The surface that the binder covers is a short, mostly helical stretch of the target, broken by a loop residue near its start. An exposed tryptophan dominates it, a tyrosine and a methionine lie further along, and basic side chains sit around them. The target is the TnpV protein from an uncultured Butyricicoccus species, and the binder is a 64-residue minibinder built from three helices. Nothing here was tested at the bench: the structures, and every statement about binding, are a model's predictions.

Target sequence: MTMRCNSKGVVNMEIQYKQMGDYQIPDLILEQPEQTLGKYGELRKQFLMEHKSWKYQYLLMRCQLAQHLLEIDQTARRREQELIQAMCQKKQVNEALKEKDPMQWVSEMNQIRHAAEEIILEELIHS

Starting binder sequence: QSPEEKEEEEFFKMGEEAKKKVEKSKSPEVARRLFKRLFEFAKNNPKLLKFAVFIRKKILKLIQ

Folding the sequences together gives this model.
Amino acid sequence: MTMRCNSKGVVNMEIQYKQMGDYQIPDLILEQPEQTLGKYGELRKQFLMEHKSWKYQYLLMRCQLAQHLLEIDQTARRREQELIQAMCQKKQVNEALKEKDPMQWVSEMNQIRHAAEEIILEELIHS
Amino acid sequence: QSPEEKEEEEFFKMGEEAKKKVEKSKSPEVARRLFKRLFEFAKNNPKLLKFAVFIRKKILKLIQ
């Protein structure tokens, strides 16, 4: 009997097993849209597996892992864009700067993207 | 954060600490005592209790 979970937590009647680290647990087939996780969803998955393995397995057992990872991925991308926009406004990193001093613009944008990513990791991924 | 979520996070913290201690000691007696504490913590939470039963079975196989 195979149990299947989709992104909304609906479970079919078939159960399969997968190896998860040192454990073998029931594999709840997740019926997801054909979307894949972005970089933040994958980073969250890796963090849970490596540092919160009991929480990872618990979420999987309850058919909530895919929902959690997708929500984190979407929230992190949205928050990252908000942070980048806010820092660009504050530091006056805009099209005028890009035209006037392209090398400075690139430097500032790289710093802003790095700073935004560090905030996302601390706030959403490693929490 | 709801009280249920706080309880779950504390349980998971206890579980990660227990995993480290069992891996370091490789002692069935240490494992038994740590799971006794985890079961006592989870005794009034059916979802956590069911999970604790499942994962104890798997961990005990690893230290035979």

In the starting model, the target's W54 was the hub. Five hydrophobic residues of the binder packed only on it: F11 on helix 1, F35 and L38 on helix 2, and I55 and I59 on helix 3. F12 covered W54, K55 and Y58, while F51 reached W54, Q57, Y58 and M61, and L48 packed on Y58. Polar contacts framed this greasy core. The binder's E9 formed a salt bridge with the target's K55, E8 a hydrogen bond with Y58, and K19 one with S53. E16 packed on K52, S53 and W54, and its side chain bonded to S53 and to the backbone of S53 and W54. One contact looked unfavorable, with the binder's K47 lying close to R62, a residue of like charge. Each candidate below was built on the template, meaning the best design up to that point, and compared with it.

Per the model, E16D/K19S/K47A probably enhanced recognition of the target, and all three edits were carried into the template. D16 kept the hydrogen bonds to the backbone of S53 and W54 with a shorter acidic side chain, though it lost the one to the S53 side chain. S19 exchanged K19's bond to S53 for one to W54. A47 made only slight contact with Y58 and R62, and removing a positive charge from beside R62 plausibly helped. The three edits were not separated, so none can be credited alone.

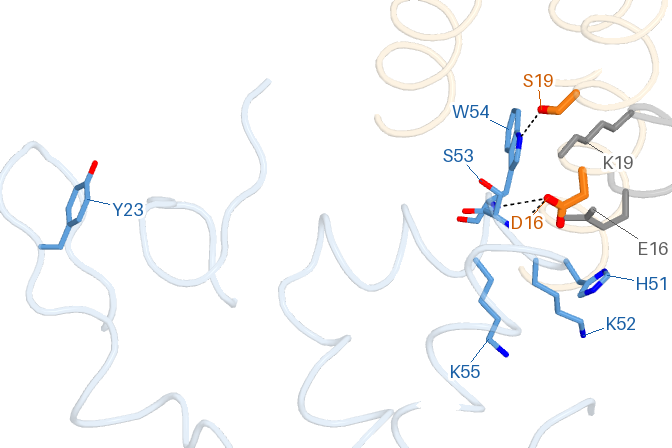
E16D and K19S beside the target's H51, K52, S53, W54 and K55, with the old side chains in gray, the new ones in orange and the target residues in blue. Dashes in these pictures mark polar contacts in a single prediction; the description keeps to bonds found in a majority of the models.

Note on F11D/F35R: predicted binding went down, by a wide margin, and the template stood. Both phenylalanines had packed on the target's W54, one from helix 1 and the other from helix 2. With the edits, the model no longer placed the binder reliably, so no new contacts can be read. Putting charged side chains against an aromatic surface probably cost hydrophobic packing, although the share of each edit is unknown.

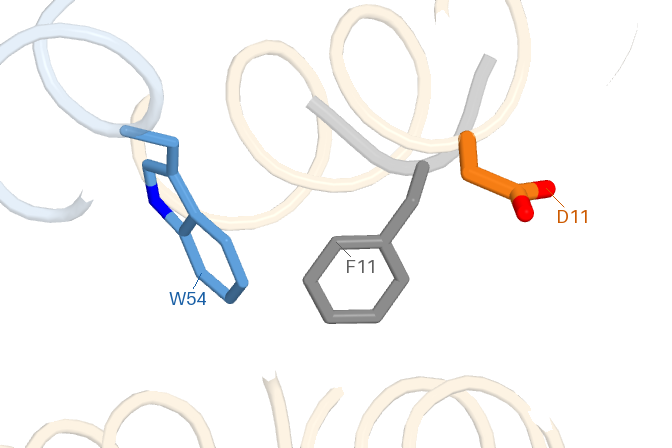
F11D at the target's W54, with the variant laid onto the earlier design's pose.

Status of E9Q/L48R: predicted affinity diminished greatly versus the template, which was kept. E9 had paired with the target's K55, and L48 had packed on Y58. Glutamine is close to glutamate in size but carries no charge, so it could not keep the salt bridge. Arginine put a positive charge where a hydrophobic side chain had been. The modelled placement was too uncertain to show which change mattered more.

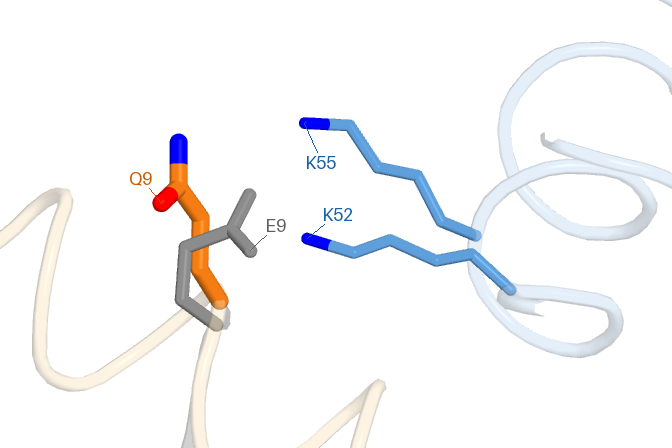
E9Q near the target's K52 and K55, with the variant laid onto the earlier design's pose.

The candidate with E8I/E9Y was expected to bind the target far less avidly than the template, so neither edit was kept. In the template, E8 only grazed the target's Y58, while E9 held the salt bridge to K55. Both edits removed negative charge from a part of helix 1 that faces a lysine, which may explain the decline. The candidate had no dependable pose, and so offered no replacement contacts to examine.

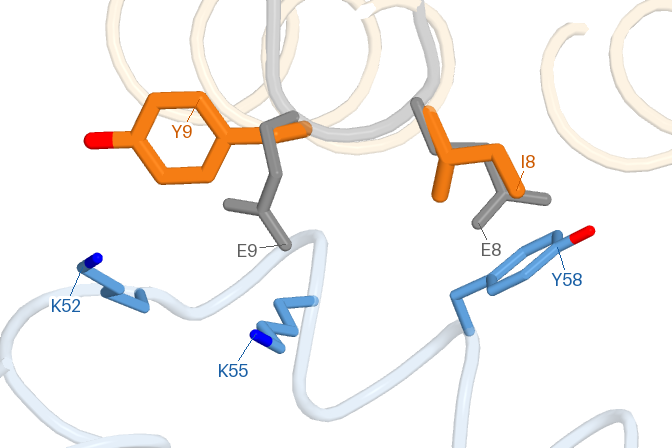
E8I and E9Y near the target's K52, K55 and Y58, with the variant laid onto the earlier design's pose.

Per the model, K50Q/I59V probably left recognition of the target intact, and the template stayed as it was. K50, on helix 3, had no steady contact with the target, and Q50 gained none. I59 had been only brushing W54 in the template, and the slightly smaller V59 lost even that. With so little contact at stake, a level result is unsurprising.

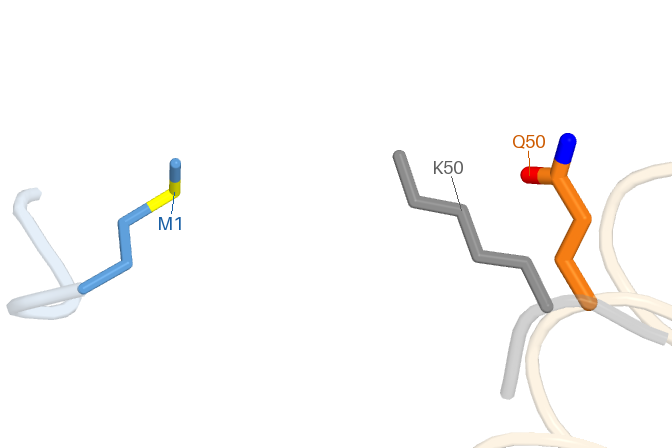
K50Q on helix 3, drawn with the target's M1.

Note on A47F/K50V: predicted binding went down sharply, and the edits were dropped. A47 had made light contact with the target's Y58 and R62, and K50 had made none that persisted. Phenylalanine is much bulkier than alanine and may not have fitted in that space, but the model gave no trustworthy pose in which to check this. The contacts do not explain what K50V contributed.

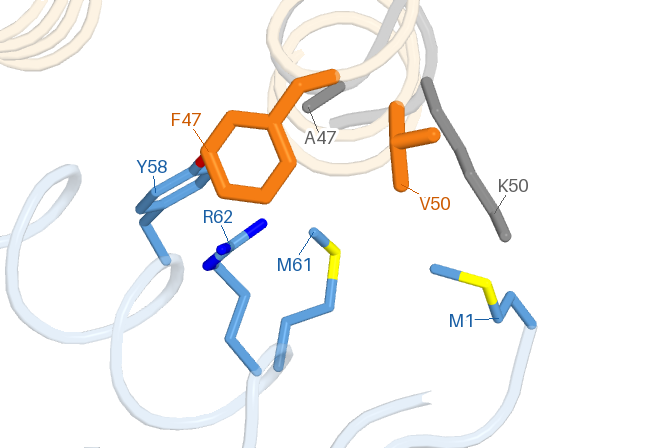
A47F and K50V near the target's M1, Y58, M61 and R62, with the variant laid onto the earlier design's pose.

Status of E9Q/F11Y/I55T: predicted affinity diminished greatly versus the template, which was retained. Here the contacts could be followed. Q9 barely met K55 where E9 had formed a salt bridge, and T55 only skimmed W54 and Q57 where I55 had packed on both. Y11 still packed on W54. Elsewhere E8 gained packing on Y58 and I59 on W54, but F35 lost W54, L48 lost Y58 and K58 lost its hydrogen bond to Q57. The missing charge at position 9 and the smaller side chain at 55 are both plausible causes, and the trial does not separate them.

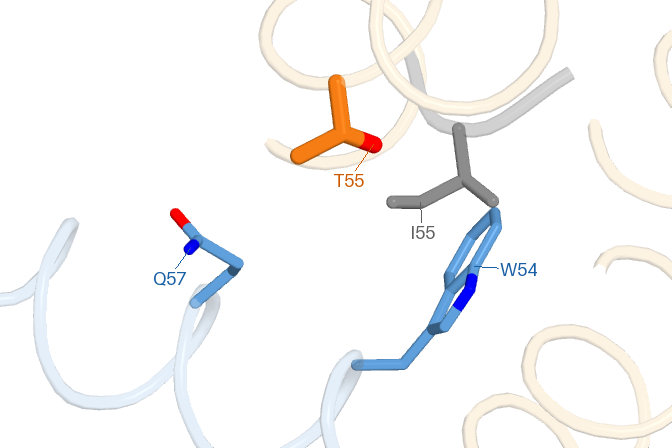
I55T beside the target's W54 and Q57.

The candidate with E9K/K58H was expected to bind the target far less avidly than the template, and it was not adopted. K9 had no steady contact, whereas E9 had paired with K55; a lysine there would tend to repel the target's lysine. K58 had bonded to Q57, but in the new model the binder had shifted, and H58 instead packed on Y17 and P26 and bonded to Y17. E23, L62 and I63 also picked up contacts, with M20, Q24 and Y23 of the target respectively. These new contacts did not make up for the loss of the original site.

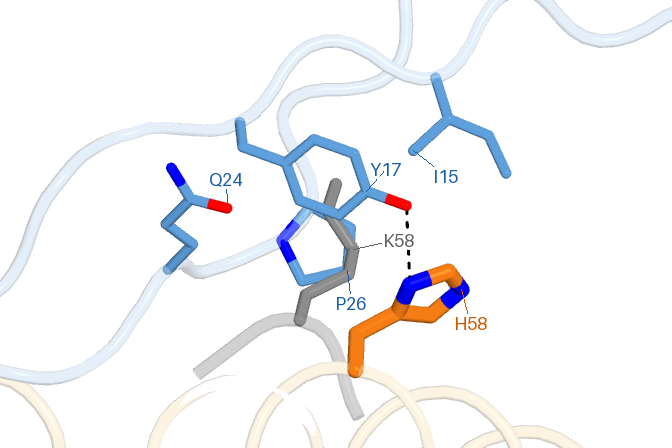
K58H near the target's I15, Y17, Q24 and P26, with the old binder laid onto the new pose.

Per the model, A47E/F51L/F54K probably impaired recognition of the target severely, leaving the template in place. F51 had been the broadest contact on helix 3, packing on W54, Q57, Y58 and M61. F54 had only touched M1, and A47 had lightly met Y58 and R62. Leucine is hydrophobic but lacks an aromatic ring, so it may have covered this surface less well. No firm pose emerged, and the three effects remain entangled.

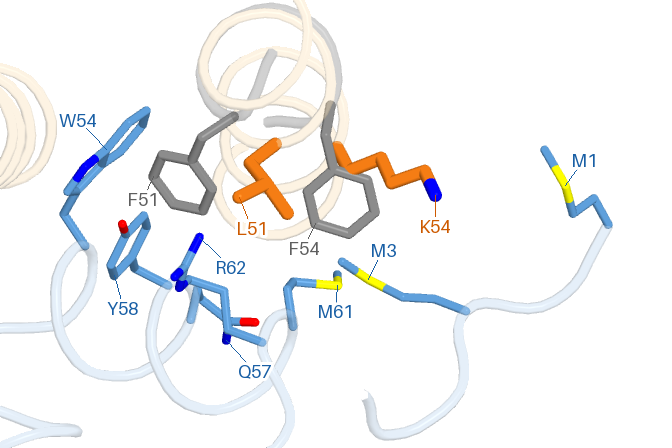
F51L and F54K near the target's M1, M3, W54, Q57, Y58, M61 and R62.

Note on F11V/F12D: predicted binding went down by a large amount, and the template carried on unchanged. V11 packed on Y58 instead of W54. D12 still touched K52, W54 and K55, and its side chain gained hydrogen bonds to the backbone of W54 and K55. As the pose shifted, however, D16 lost its packing on K52 and its own bonds to the backbone of S53 and W54. E8 gained packing on Y58, and F54 on W54 and Q57. The new polar bonds probably did not repay the loss of two aromatic side chains from the hydrophobic core.

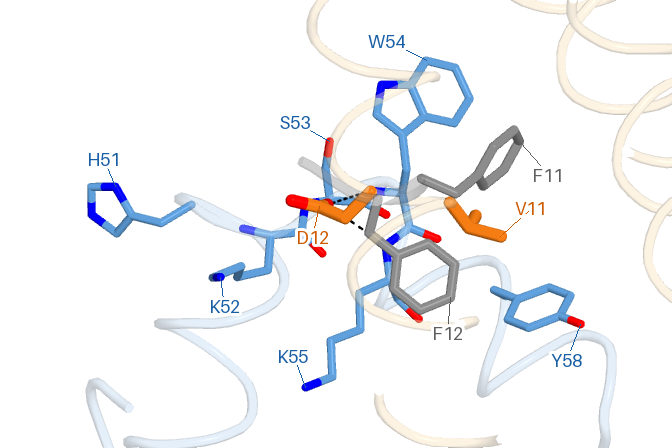
F11V and F12D near the target's H51, K52, S53, W54, K55 and Y58.

Status of D16P/F35L/F51Q: predicted affinity diminished greatly versus the template, so none of the three was carried forward. D16 had bonded to the backbone of S53 and W54, F35 had packed on W54, and F51 had spanned W54 to M61. Proline has no acidic group to make D16's bonds, and glutamine is polar where F51 had been aromatic. Either loss could have weakened the interface, but the model gave no reliable pose to weigh them.

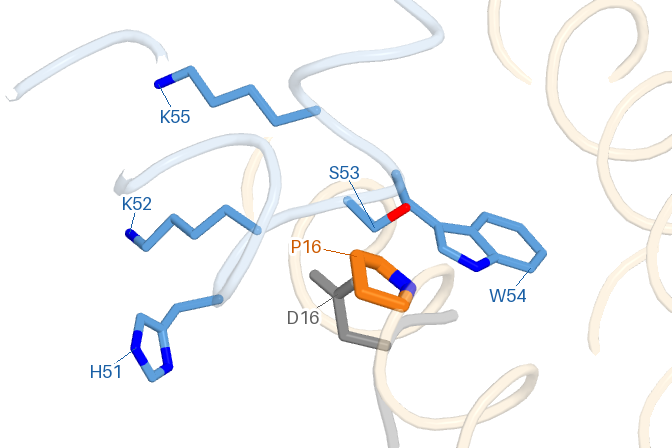
D16P near the target's H51, K52, S53, W54 and K55, with the variant laid onto the earlier design's pose.

The candidate with F11L/F51L/V53A was expected to bind the target far less avidly than the template, which therefore remained. Two phenylalanines that packed on W54 became leucines; F51 had also covered Q57, Y58 and M61. V53 had no steady contact with the target. Losing two aromatic rings from an aromatic-rich surface is a reasonable explanation, even though hydrophobic character was kept. The binder's position was again unresolved.

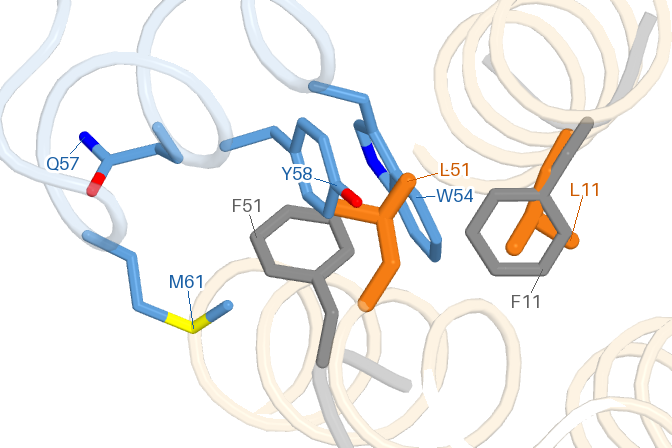
F11L and F51L near the target's W54, Q57, Y58 and M61, with the variant laid onto the earlier design's pose.

Per the model, E23L/I55Q probably enhanced recognition of the target, and both edits joined the template. I55 had packed on W54 and Q57. Q55 still packed on W54 and added a hydrogen bond to Q57, a polar partner that probably suits glutamine better than isoleucine. Position 23 touched the target neither before nor after, so the contacts do not show whether E23L contributed.

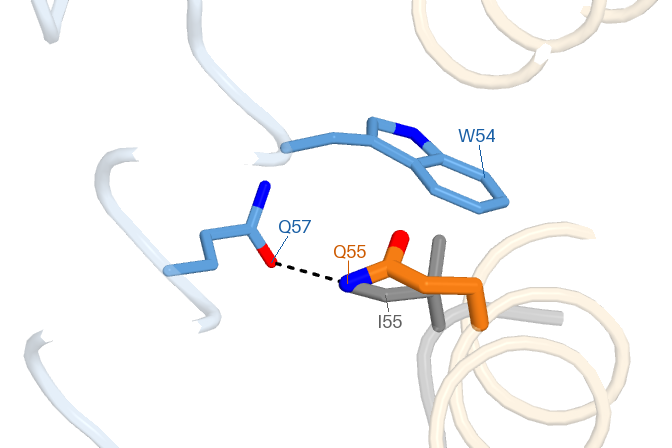
I55Q beside the target's W54 and Q57.

Note on E9S/G15W/A52V: predicted binding went down steeply, and the edits were discarded. E9 had held K55 by a salt bridge, the backbone of G15 had bonded to W54, and A52 had just touched W54. Serine is shorter than glutamate and uncharged, while tryptophan is far larger than glycine and could have crowded the helix 1 contact. Without a settled pose, these remain possibilities.

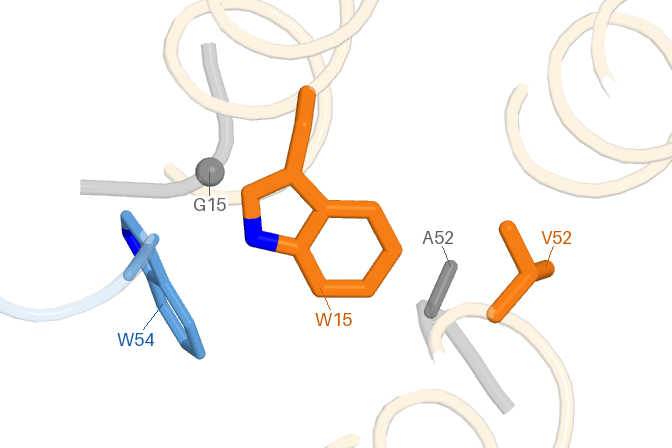
G15W and A52V near the target's W54.

Status of F11V/L38K/Q55R: predicted affinity diminished greatly versus the template, which was held. F11 and L38 had both packed on W54, and Q55 had packed there too while bonding to Q57. The edits shrank one hydrophobic side chain and placed positive charge at the other two positions. Weaker packing around the tryptophan is the likely common thread, but the uncertain pose leaves the individual effects open.

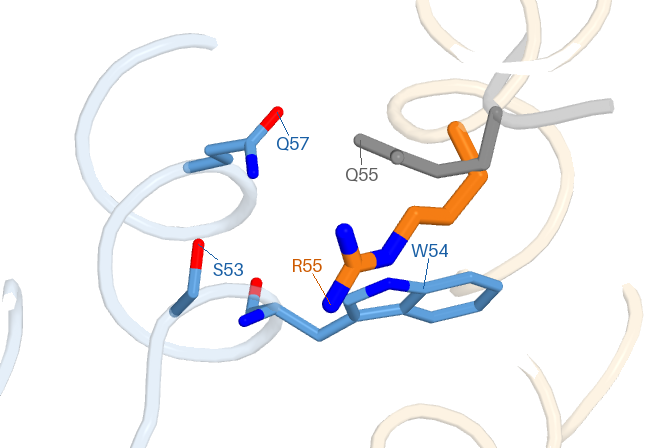
Q55R near the target's S53, W54 and Q57, with the variant laid onto the earlier design's pose.

The candidate with D16S/Q55H was expected to bind the target far less avidly than the template, and neither edit survived. D16 had packed on K52 and W54 and bonded to the backbone of S53 and W54; Q55 had packed on W54 and bonded to Q57. Serine is smaller and lacks the negative charge, which may have weakened the contact beside K52. The model could not place the binder firmly, so the part played by histidine is unclear.

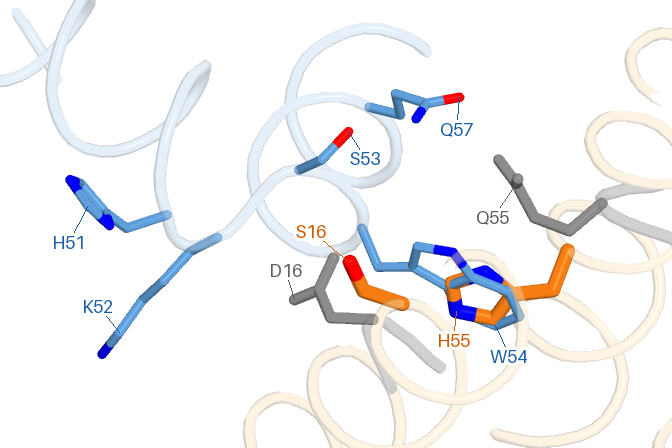
D16S and Q55H near the target's H51, K52, S53, W54 and Q57, with the variant laid onto the earlier design's pose.

Per the model, E8Y/A47Q/A52L probably impaired recognition of the target severely, and the template was unaltered. Y8 did gain packing on Y58, where E8 had hardly reached. Q47 and L52, however, had no lasting contact, and the binder shifted. The hydrogen bonds from the G15 backbone and from S19 to W54 disappeared, as did L48's packing on Y58. One added aromatic contact probably could not offset these losses, though the trial does not show which edit moved the binder.

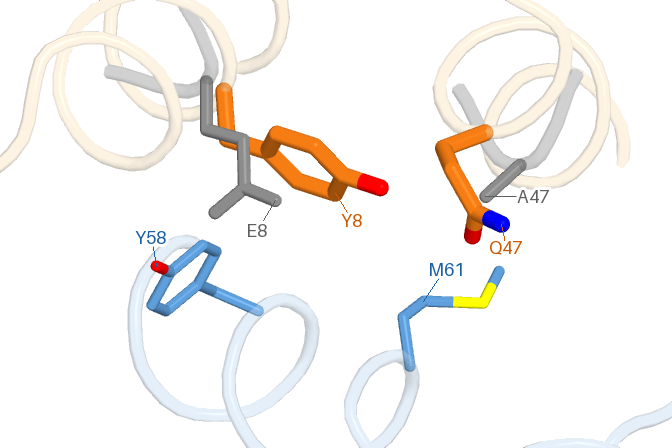
E8Y and A47Q near the target's Y58 and M61, with the old binder laid onto the new pose.

Note on F12Y/L38Q/F54Y: predicted binding went down heavily, and the template was not replaced. F12 had packed on W54, K55 and Y58, L38 on W54, and F54 on M61. All three edits added polarity at hydrophobic contacts, which probably weakened the packing. Since the pose was not dependable, the damage cannot be assigned to any one of them.

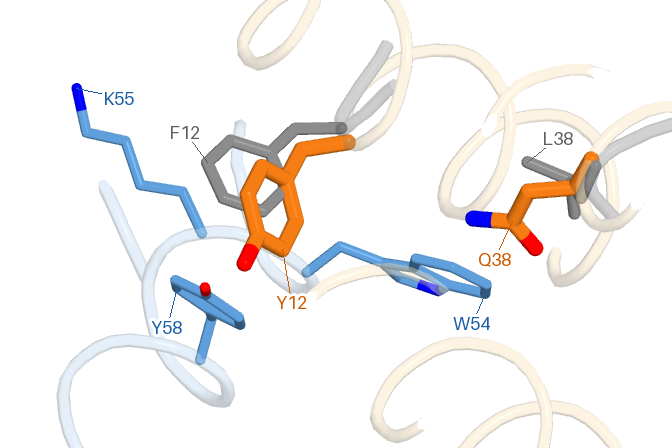
F12Y and L38Q near the target's W54, K55 and Y58, with the variant laid onto the earlier design's pose.

The best design was therefore the starting binder with E16D/K19S/K47A/E23L/I55Q, and it was predicted to bind far better than the start, through a confidently modelled interface.

Final binder sequence: QSPEEKEEEEFFKMGDEASKKVLKSKSPEVARRLFKRLFEFAKNNPALLKFAVFQRKKILKLIQ

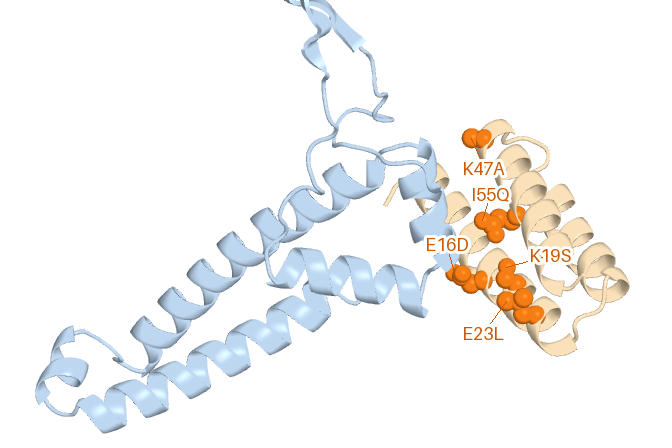
The whole final complex, with the target in pale blue, the binder in pale orange and the side chains that differ from the start as orange spheres.

Taken together, the predictions favored a binder that surrounds W54 with hydrophobic side chains and satisfies the polar groups at its edges. F11, F12 and F35 were best left as phenylalanine, and L38 as leucine. F51 was favored as phenylalanine for its reach from W54 to M61, and L48 as a hydrophobic partner for Y58. Every candidate that altered one of these six positions fared far worse, including those with leucine, valine or tyrosine, though always alongside other edits. Position 9 called for an acid facing K55: glutamine, tyrosine, lysine and serine all appeared in losing combinations. Position 16 favored aspartate, whose side chain reached the backbone of S53 and W54, over proline or serine. Position 55 favored glutamine, which could pack on W54 and bond to Q57, while threonine, arginine and histidine came with heavy losses. G15 was best kept small, with its backbone bonded to W54, and S19 and K58 added hydrogen bonds to W54 and Q57. Near R62, alanine at position 47 appeared in the better design, whereas phenylalanine, glutamate and glutamine there accompanied declines. The main things to avoid were charge or added polarity in the hydrophobic core, loss of the acid facing K55, and new contacts gained by shifting the binder away from its established pose. Because most edits were tried in groups, these are preferences of the model rather than proven rules for single residues.